# Tuning a nanobody against a Chlamydiota nicotinamidase

The target was a nicotinamidase from Chlamydiota, possibly one domain of the full protein. Its site spanned exposed strands, neighbouring loops and part of a helix, mixing aromatic and charged side chains.

Target sequence: MKALLIVDMENDFMPTGRLGVAGADEIIPIINHLSEQFSIVLACLDFHPKNHVSFASNHPGRKIGDVIEIGGIKQILWPEHCIENAYGSEIVKGLRKEKIAAYFYKGWDPEIDSYSAFFDNARKKDTGLQKYLRSKGITEIYLAGIATEYCVLYSALDAIELGFSAFVIEDACRAINLHPDDEKKALASMKEKGVIITNSLQVEQSL

Starting nanobody: EVQLVESGGGVVQPGGSLRLSCVASRIDFDTYMMAWYRQTPGNQRDWLATIIGDDYLSYADSVKGRFTVSRDNAKNTVYLQMNSLRPEDTALYYCRDLSLNYWGQGTLVTVSS

Predicted structure:
Amino acid sequence: MKALLIVDMENDFMPTGRLGVAGADEIIPIINHLSEQFSIVLACLDFHPKNHVSFASNHPGRKIGDVIEIGGIKQILWPEHCIENAYGSEIVKGLRKEKIAAYFYKGWDPEIDSYSAFFDNARKKDTGLQKYLRSKGITEIYLAGIATEYCVLYSALDAIELGFSAFVIEDACRAINLHPDDEKKALASMKEKGVIITNSLQVEQSL
Amino acid sequence: EVQLVESGGGVVQPGGSLRLSCVASRIDFDTYMMAWYRQTPGNQRDWLATIIGDDYLSYADSVKGRFTVSRDNAKNTVYLQMNSLRPEDTALYYCRDLSLNYWGQGTLVTVSS
């Protein structure tokens, strides 16, 4: 059984948001069309307390883009974004929400960031996504959303490690590209780990 | 369908306490991420508290120190303990499953002398 996982389509990731991603608004109609083709559609969302460790504003003397170590794990410092129970963490208005069967929130632990839809970056706590997928007999996960080289990448790789088939719908994803080749490297890394890189037309033809 | 049923509302004097319950009706329902809200007539629902698993609790400033959220996973129940109640706490109180975006029908709390 197949599911669409919509990754981080939140207001703060839209081009005008606090951590705006170029072209993020352009994938909304693509994702809406994809959602009509899957019997099971899921979403994951960043959901951060104000004191979250990933925010540069919580580290005196540090800037957005700095990399620090927290508990032996490298942490990129981001702008404040996707604050719990606030507009920035709400799923975007233009996304068709009635098809979404369940939402999986990540990044709520103030002490550790969470890129993957499955686990925090230290792999100490899960989001409940794995249990949900197995309870529904889902074996194939199609990923769309933001960002290709962060939450999409980490989710796809965790899906493979957990024994799912993972498909990344690349024209329905957008990248931050802190460095120019980040998306390209992420897609290559996913292919090497057994993730299938596809596009929305191919998905439509195969369903 | 999944139903969330709030209970424990009633009339109480200022300074009093109430404990609200939110019970999920399905055996395969996971109350992992739950929240409490309240609503006065003509206004939007105001977020009060969130509980995620056993590890994360978050509260709105207006209730911090007075309200406590807790859970009993064996009973599929989430609680809101409300202490030091004030007349402005008078509202219809809702629980919400954040994962499935289900709302209960609400339980009325009236704080009046």

Numbering is sequential along each chain, without an antibody scheme. Nothing here was measured: every structure and outcome was computed. Each round mutated the reference, the best design so far, and the mutations were carried forward only if the variant beat it.

## Round 1

Mutating tyrosine 56 to alanine, serine 58 to glycine and leucine 98 to isoleucine made the modelled interaction much weaker. In CDR2, Tyr56 had lain against the target's Trp108 and Pro110, and both it and Ser58 had hydrogen-bonded to target Glu84. Alanine and glycine offer neither a ring nor a hydroxyl, which may explain why no reliable pose emerged, although CDR3 had also changed beside target Tyr105.

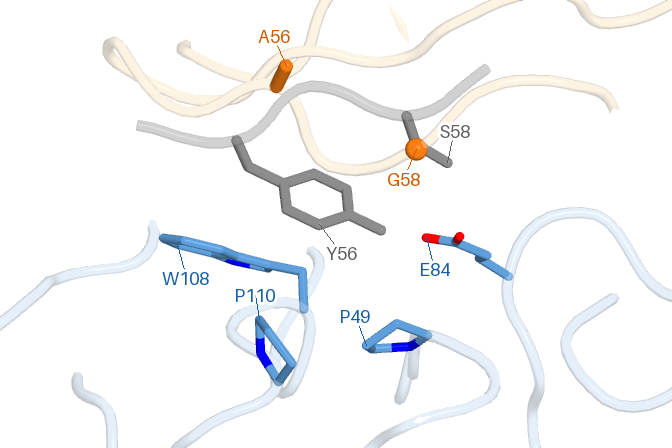
Tyrosine 56 to alanine and serine 58 to glycine, with old side chains gray, new ones orange, and target residues including Glu84, Trp108 and Pro110 blue. Each close-up shows one of several predicted models, with close polar atoms joined by dashes; the description keeps to bonds found in a majority of the models.

## Round 2

Aspartate 55 to leucine, tyrosine 56 to glutamate and leucine 100 to isoleucine gave a poorer predicted binder. Position 55 lost its salt bridge to the target's Lys125, Glu56 found no lasting partner, and Ile100 only grazed the target. An acid was probably ill suited to a spot beside the target's own Glu84.

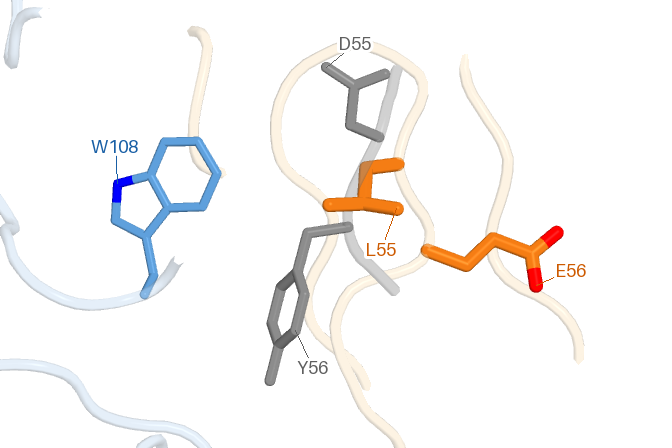
Tyrosine 56 to glutamate and aspartate 55 to leucine near target Trp108, with the old binder overlaid on the new pose.

## Round 3

Isoleucine 52 to alanine, tyrosine 56 to leucine and leucine 98 to phenylalanine were predicted to diminish binding. The pose shifted. Ala52 and Leu56 still touched the target's Trp108, and Phe98 added target Phe47, but the hydrogen bonds from positions 56 and 98 disappeared. The new packing apparently did not compensate.

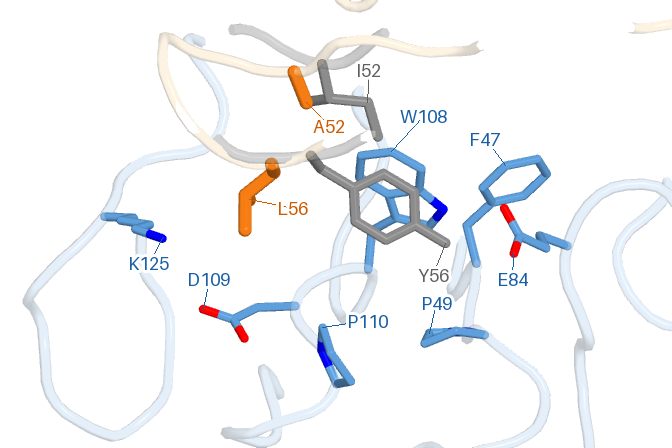
Tyrosine 56 to leucine and isoleucine 52 to alanine amid target Glu84, Trp108 and Asp109.

## Round 4

The variant with aspartate 55 to tyrosine, tyrosine 56 to arginine and leucine 100 to tryptophan was inferior by the score. Arg56 formed a salt bridge with the target's Glu84, and Trp100 reached target Tyr132. However, position 55 gave up its salt bridge and Ser58 its hydrogen bond, losses that may have outweighed the gains.

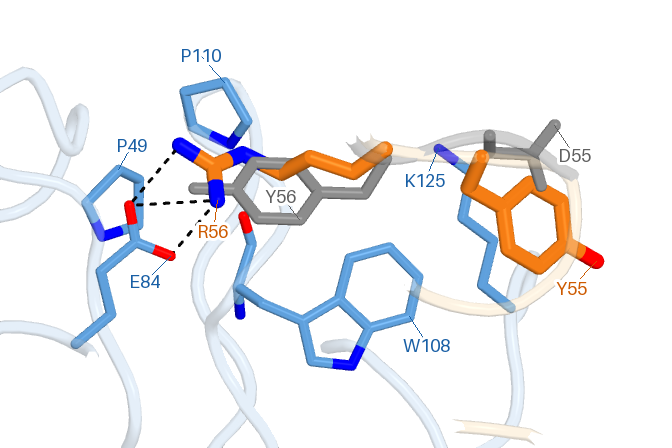
Tyrosine 56 to arginine and aspartate 55 to tyrosine beside target Glu84, Trp108 and Lys125.

## Round 5

With tyrosine 56 to phenylalanine, serine 58 to arginine and serine 99 to asparagine, the modelled interaction became much stronger. Phe56 kept a ring against the target's Trp108, while Arg58 replaced the hydrogen bonds to target Glu84 with a salt bridge. Asn99 preserved the backbone pairing with target Tyr103 and added a hydrogen bond to that backbone. CDR1 also gained contacts with target Asp126, Lys131 and Tyr132.

Giving packing and charge pairing to separate residues may have helped, though no mutation was tested alone. This became the reference.

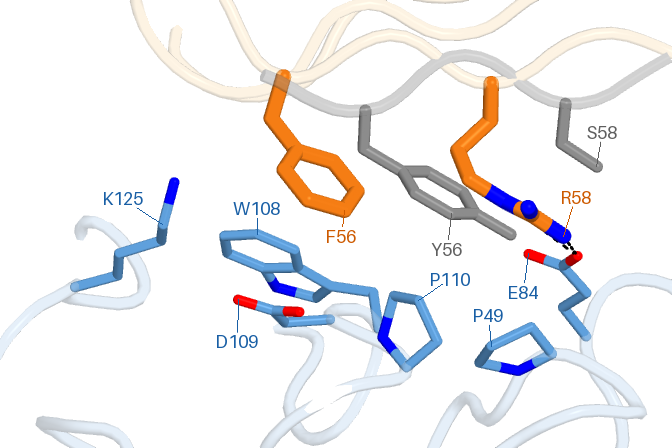
Tyrosine 56 to phenylalanine and serine 58 to arginine with target Glu84, Trp108 and Asp109.

## Round 6

Threonine 31 to leucine and leucine 98 to methionine produced a better predicted binder, and both were kept. Position 31, in CDR1, had no persistent contact before or after, and flexible Met98 rested on the target's Tyr105 as leucine had. The contacts did not explain the gain.

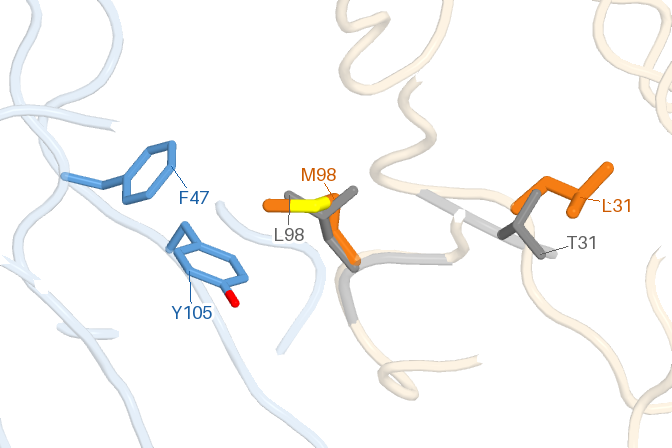
Leucine 98 to methionine and threonine 31 to leucine, shown with target Phe47 and Tyr105.

## Round 7

Isoleucine 52 to threonine, aspartate 54 to tyrosine and asparagine 101 to arginine were predicted to boost binding. Asp54 had lacked a steady partner, whereas Tyr54 lay against the target's Trp108, Lys125 and Asp126 and hydrogen-bonded to the Asp126 backbone. Thr52 stayed on Trp108, and Arg101 retained packing against target Tyr103 while adding a hydrogen bond to Tyr105.

In CDR1, Asp28 gained a salt bridge to target Lys131, and Leu31 met Asp126 as Tyr32 left it. The longer reach at 54 and 101 plausibly helped, and all three mutations entered the reference.

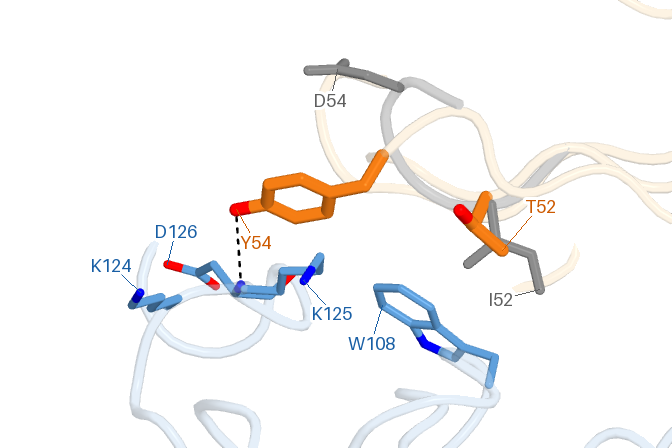
Aspartate 54 to tyrosine and isoleucine 52 to threonine by target Trp108, Lys125 and Asp126, with the old binder overlaid on the new pose.

## Round 8

Tyrosine 32 to arginine, leucine 100 to proline and arginine 101 to histidine yielded a far poorer predicted binder. Position 32 remained marginal, His101 lost the bond to the target's Tyr105, and Asn99 lost its hydrogen bonds to target Tyr103. Proline restricts the backbone and has no amide hydrogen, so it may have disrupted the pairing next door.

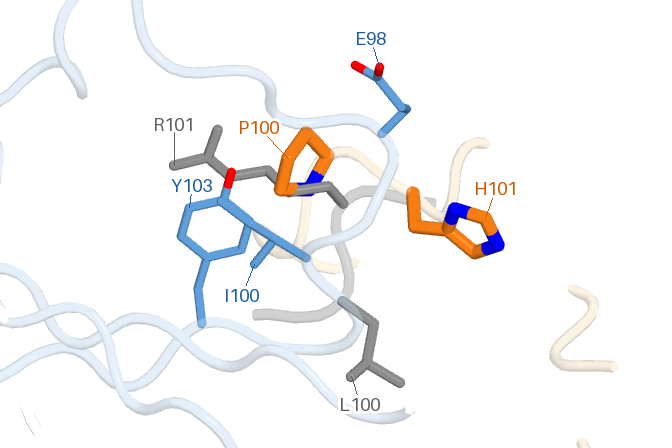
Arginine 101 to histidine and leucine 100 to proline near target Glu98, Ile100 and Tyr103, with the old binder overlaid on the new pose.

## Round 9

The modelled interaction weakened sharply with aspartate 28 to tyrosine and tyrosine 54 to phenylalanine. Tyr28 still touched the target's Lys131 but could not pair with its charge. Phe54 kept target Trp108 and Lys125 but, lacking a hydroxyl, lost Asp126. Either missing polar link could have mattered.

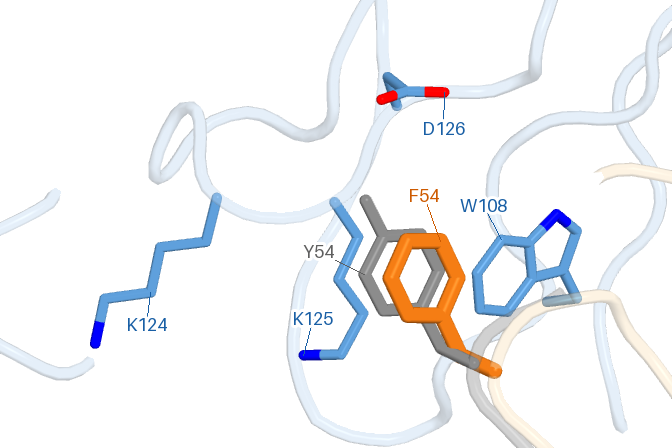
Tyrosine 54 to phenylalanine beside target Trp108, Lys125 and Asp126.

## Round 10

Threonine 52 to serine and phenylalanine 56 to leucine left predicted binding about the same, so the reference stayed. Both smaller residues still met the target's Trp108, although Leu56 no longer reached Pro110. A ring at 56 seemed dispensable in this setting.

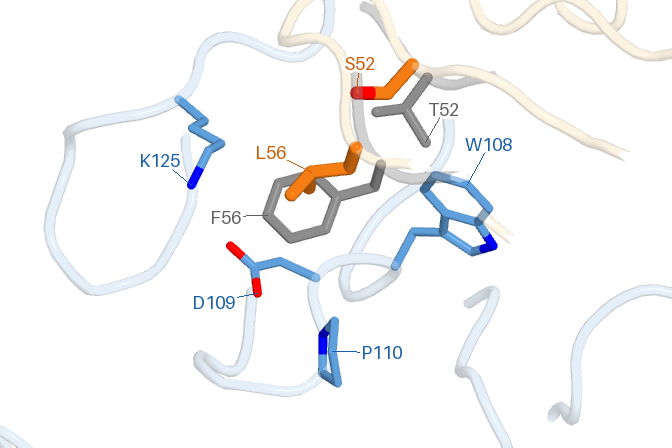
Phenylalanine 56 to leucine and threonine 52 to serine with target Trp108, Asp109, Pro110 and Lys125.

## Round 11

Aspartate 28 to lysine, tyrosine 54 to phenylalanine and arginine 101 to tyrosine were far inferior by the score. The variant had no trustworthy pose. All three original residues had made polar links, and lysine at 28 would have faced a like charge in the target's Lys131.

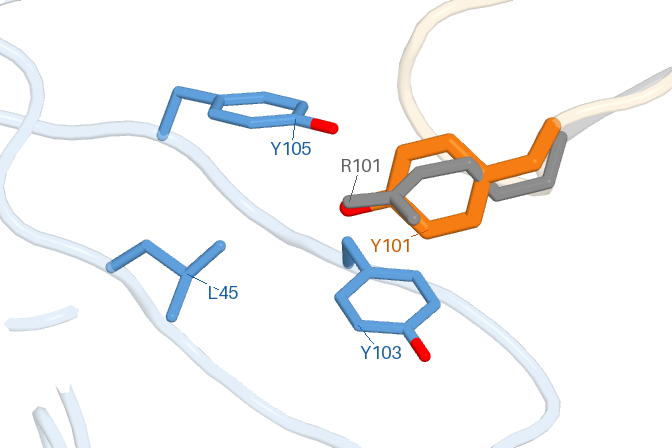
Arginine 101 to tyrosine near target Leu45, Tyr103 and Tyr105, with the variant overlaid on the earlier pose.

## Round 12

Threonine 52 to isoleucine and methionine 98 to arginine were predicted to diminish binding greatly. Ile52 stayed on the target's Trp108, and Arg98 kept Tyr105 while adding Phe47 and a hydrogen bond to Asn85. The salt bridge to target Lys131 moved from Asp28 to Asp30. These contacts did not readily explain the drop, though desolvating a charge among aromatic rings may have been costly.

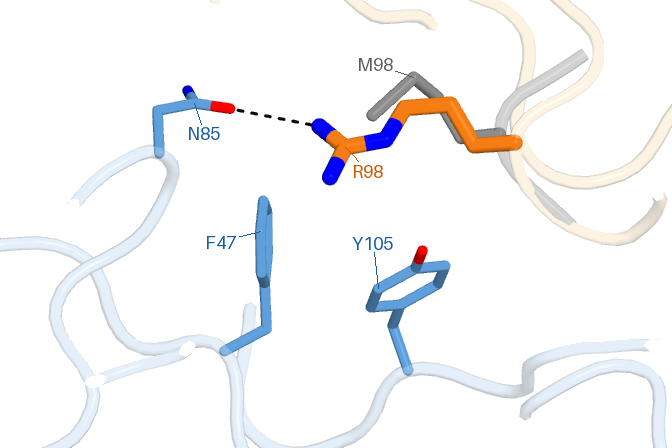
Methionine 98 to arginine among target Phe47, Asn85 and Tyr105.

## Round 13

Tyrosine 32 to leucine, tyrosine 54 to glycine and arginine 101 to asparagine left the modelled interaction much weaker. Neither Leu32 nor Gly54 held on to the target, and the shorter Asn101 missed target Tyr105. Asp28 also lost its salt bridge, suggesting that the damage spread beyond the mutated positions.

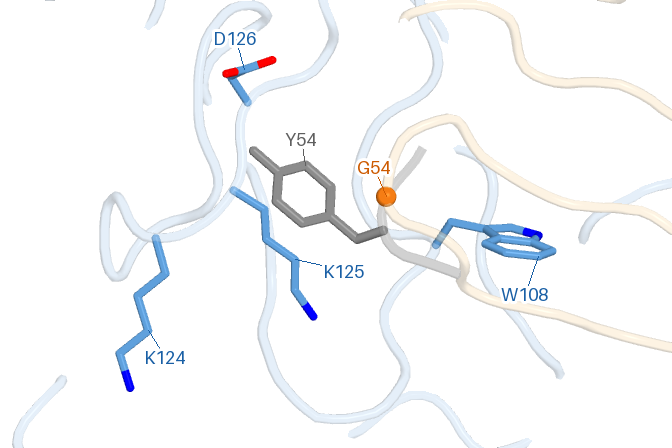
Tyrosine 54 to glycine, shown with target Trp108, Lys125 and Asp126.

## Round 14

A poorer predicted binder came from aspartate 30 to asparagine, tyrosine 54 to isoleucine and leucine 100 to glutamate. Position 30 still only brushed the target's Lys131, and Glu100 gained a hydrogen bond to target Tyr132. Ile54, however, reached only Lys125, and Asp28 lost its salt bridge, which together probably outweighed the new bond.

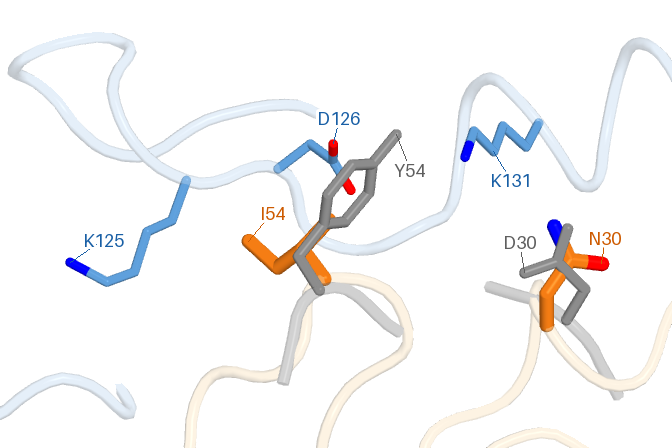
Tyrosine 54 to isoleucine and aspartate 30 to asparagine near target Lys125, Asp126 and Lys131, with the old binder overlaid on the new pose.

## Round 15

Tyrosine 54 to aspartate and leucine 100 to valine were predicted to diminish binding steeply. Asp54 merely skimmed the target's Lys125, Val100 lost target Tyr132, and the Asp28 salt bridge vanished. Both replacements appeared too short to maintain the old packing.

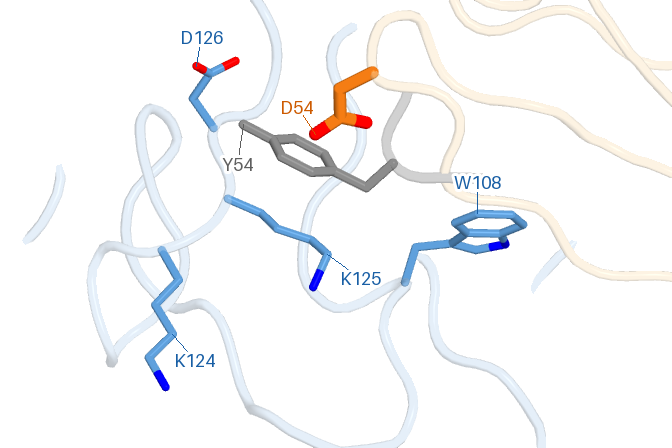
Tyrosine 54 to aspartate beside target Trp108, Lys125 and Asp126.

## Round 16

Phenylalanine 56 to tyrosine and methionine 98 to tyrosine scored about level with the reference, which was retained. Tyr56 added a hydrogen bond to the target's Asp109 and Tyr98 one to Asn85, while Leu100 lost target Tyr132. The rings fitted, but the new bonds may simply have replaced bonds to water.

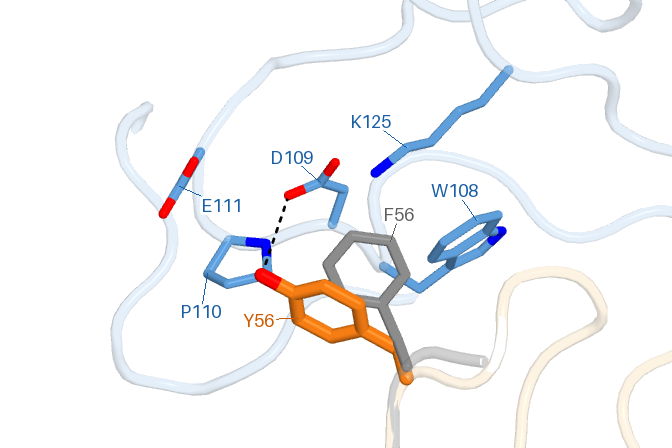
Phenylalanine 56 to tyrosine with target Trp108, Asp109 and Pro110.

## Round 17

Tyrosine 54 to phenylalanine, arginine 58 to glutamate and leucine 100 to methionine proved inferior by the score. Met100 kept the target's Tyr132, but Phe54 again lost Asp126. Glu58 turned the salt bridge with target Glu84 into a close, probably repulsive, meeting of like charges.

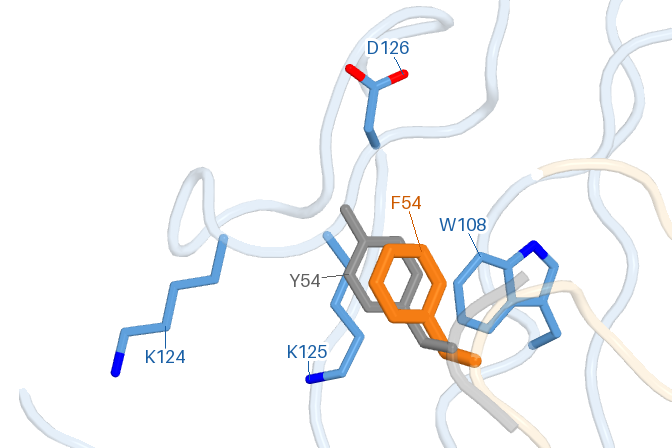
Tyrosine 54 to phenylalanine next to target Trp108, Lys125 and Asp126.

## What this target wants

The best design came from round 7 and combined the mutations of rounds 5, 6 and 7. It was a far better predicted binder than the start, with a confidently modelled interface.

Final nanobody: EVQLVESGGGVVQPGGSLRLSCVASRIDFDLYMMAWYRQTPGNQRDWLATITGYDFLRYADSVKGRFTVSRDNAKNTVYLQMNSLRPEDTALYYCRDMNLRYWGQGTLVTVSS

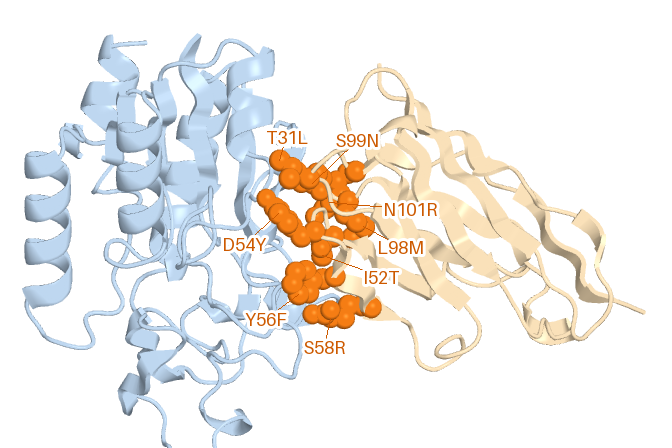
The whole final complex, with the target pale blue, the binder pale orange and side chains that differ from the start as orange spheres.

In CDR2, the predictions favored surrounding the target's Trp108 with a small residue at 52, tyrosine at 54 and phenylalanine, tyrosine or leucine at 56, supported by Met33 from CDR1. Tyr54 supplied both packing and a bond to the target's Asp126 backbone. Every variant that replaced it fared worse, although each carried other mutations. At the edges, the favored charges were complementary: Arg58 facing target Glu84 and Asp28 facing target Lys131.

In CDR3, the predictions favored methionine or tyrosine at 98 against the target's Tyr105, Asn99 bonded to the backbone of target Tyr103, Leu100 reaching target Tyr132, and Arg101 bonded to Tyr105.

They argued against acids facing the target's Glu84, lysine at 28, arginine at 98, proline at 100 and truncation at 54. Because the mutations always came in groups, these preferences remain inferences.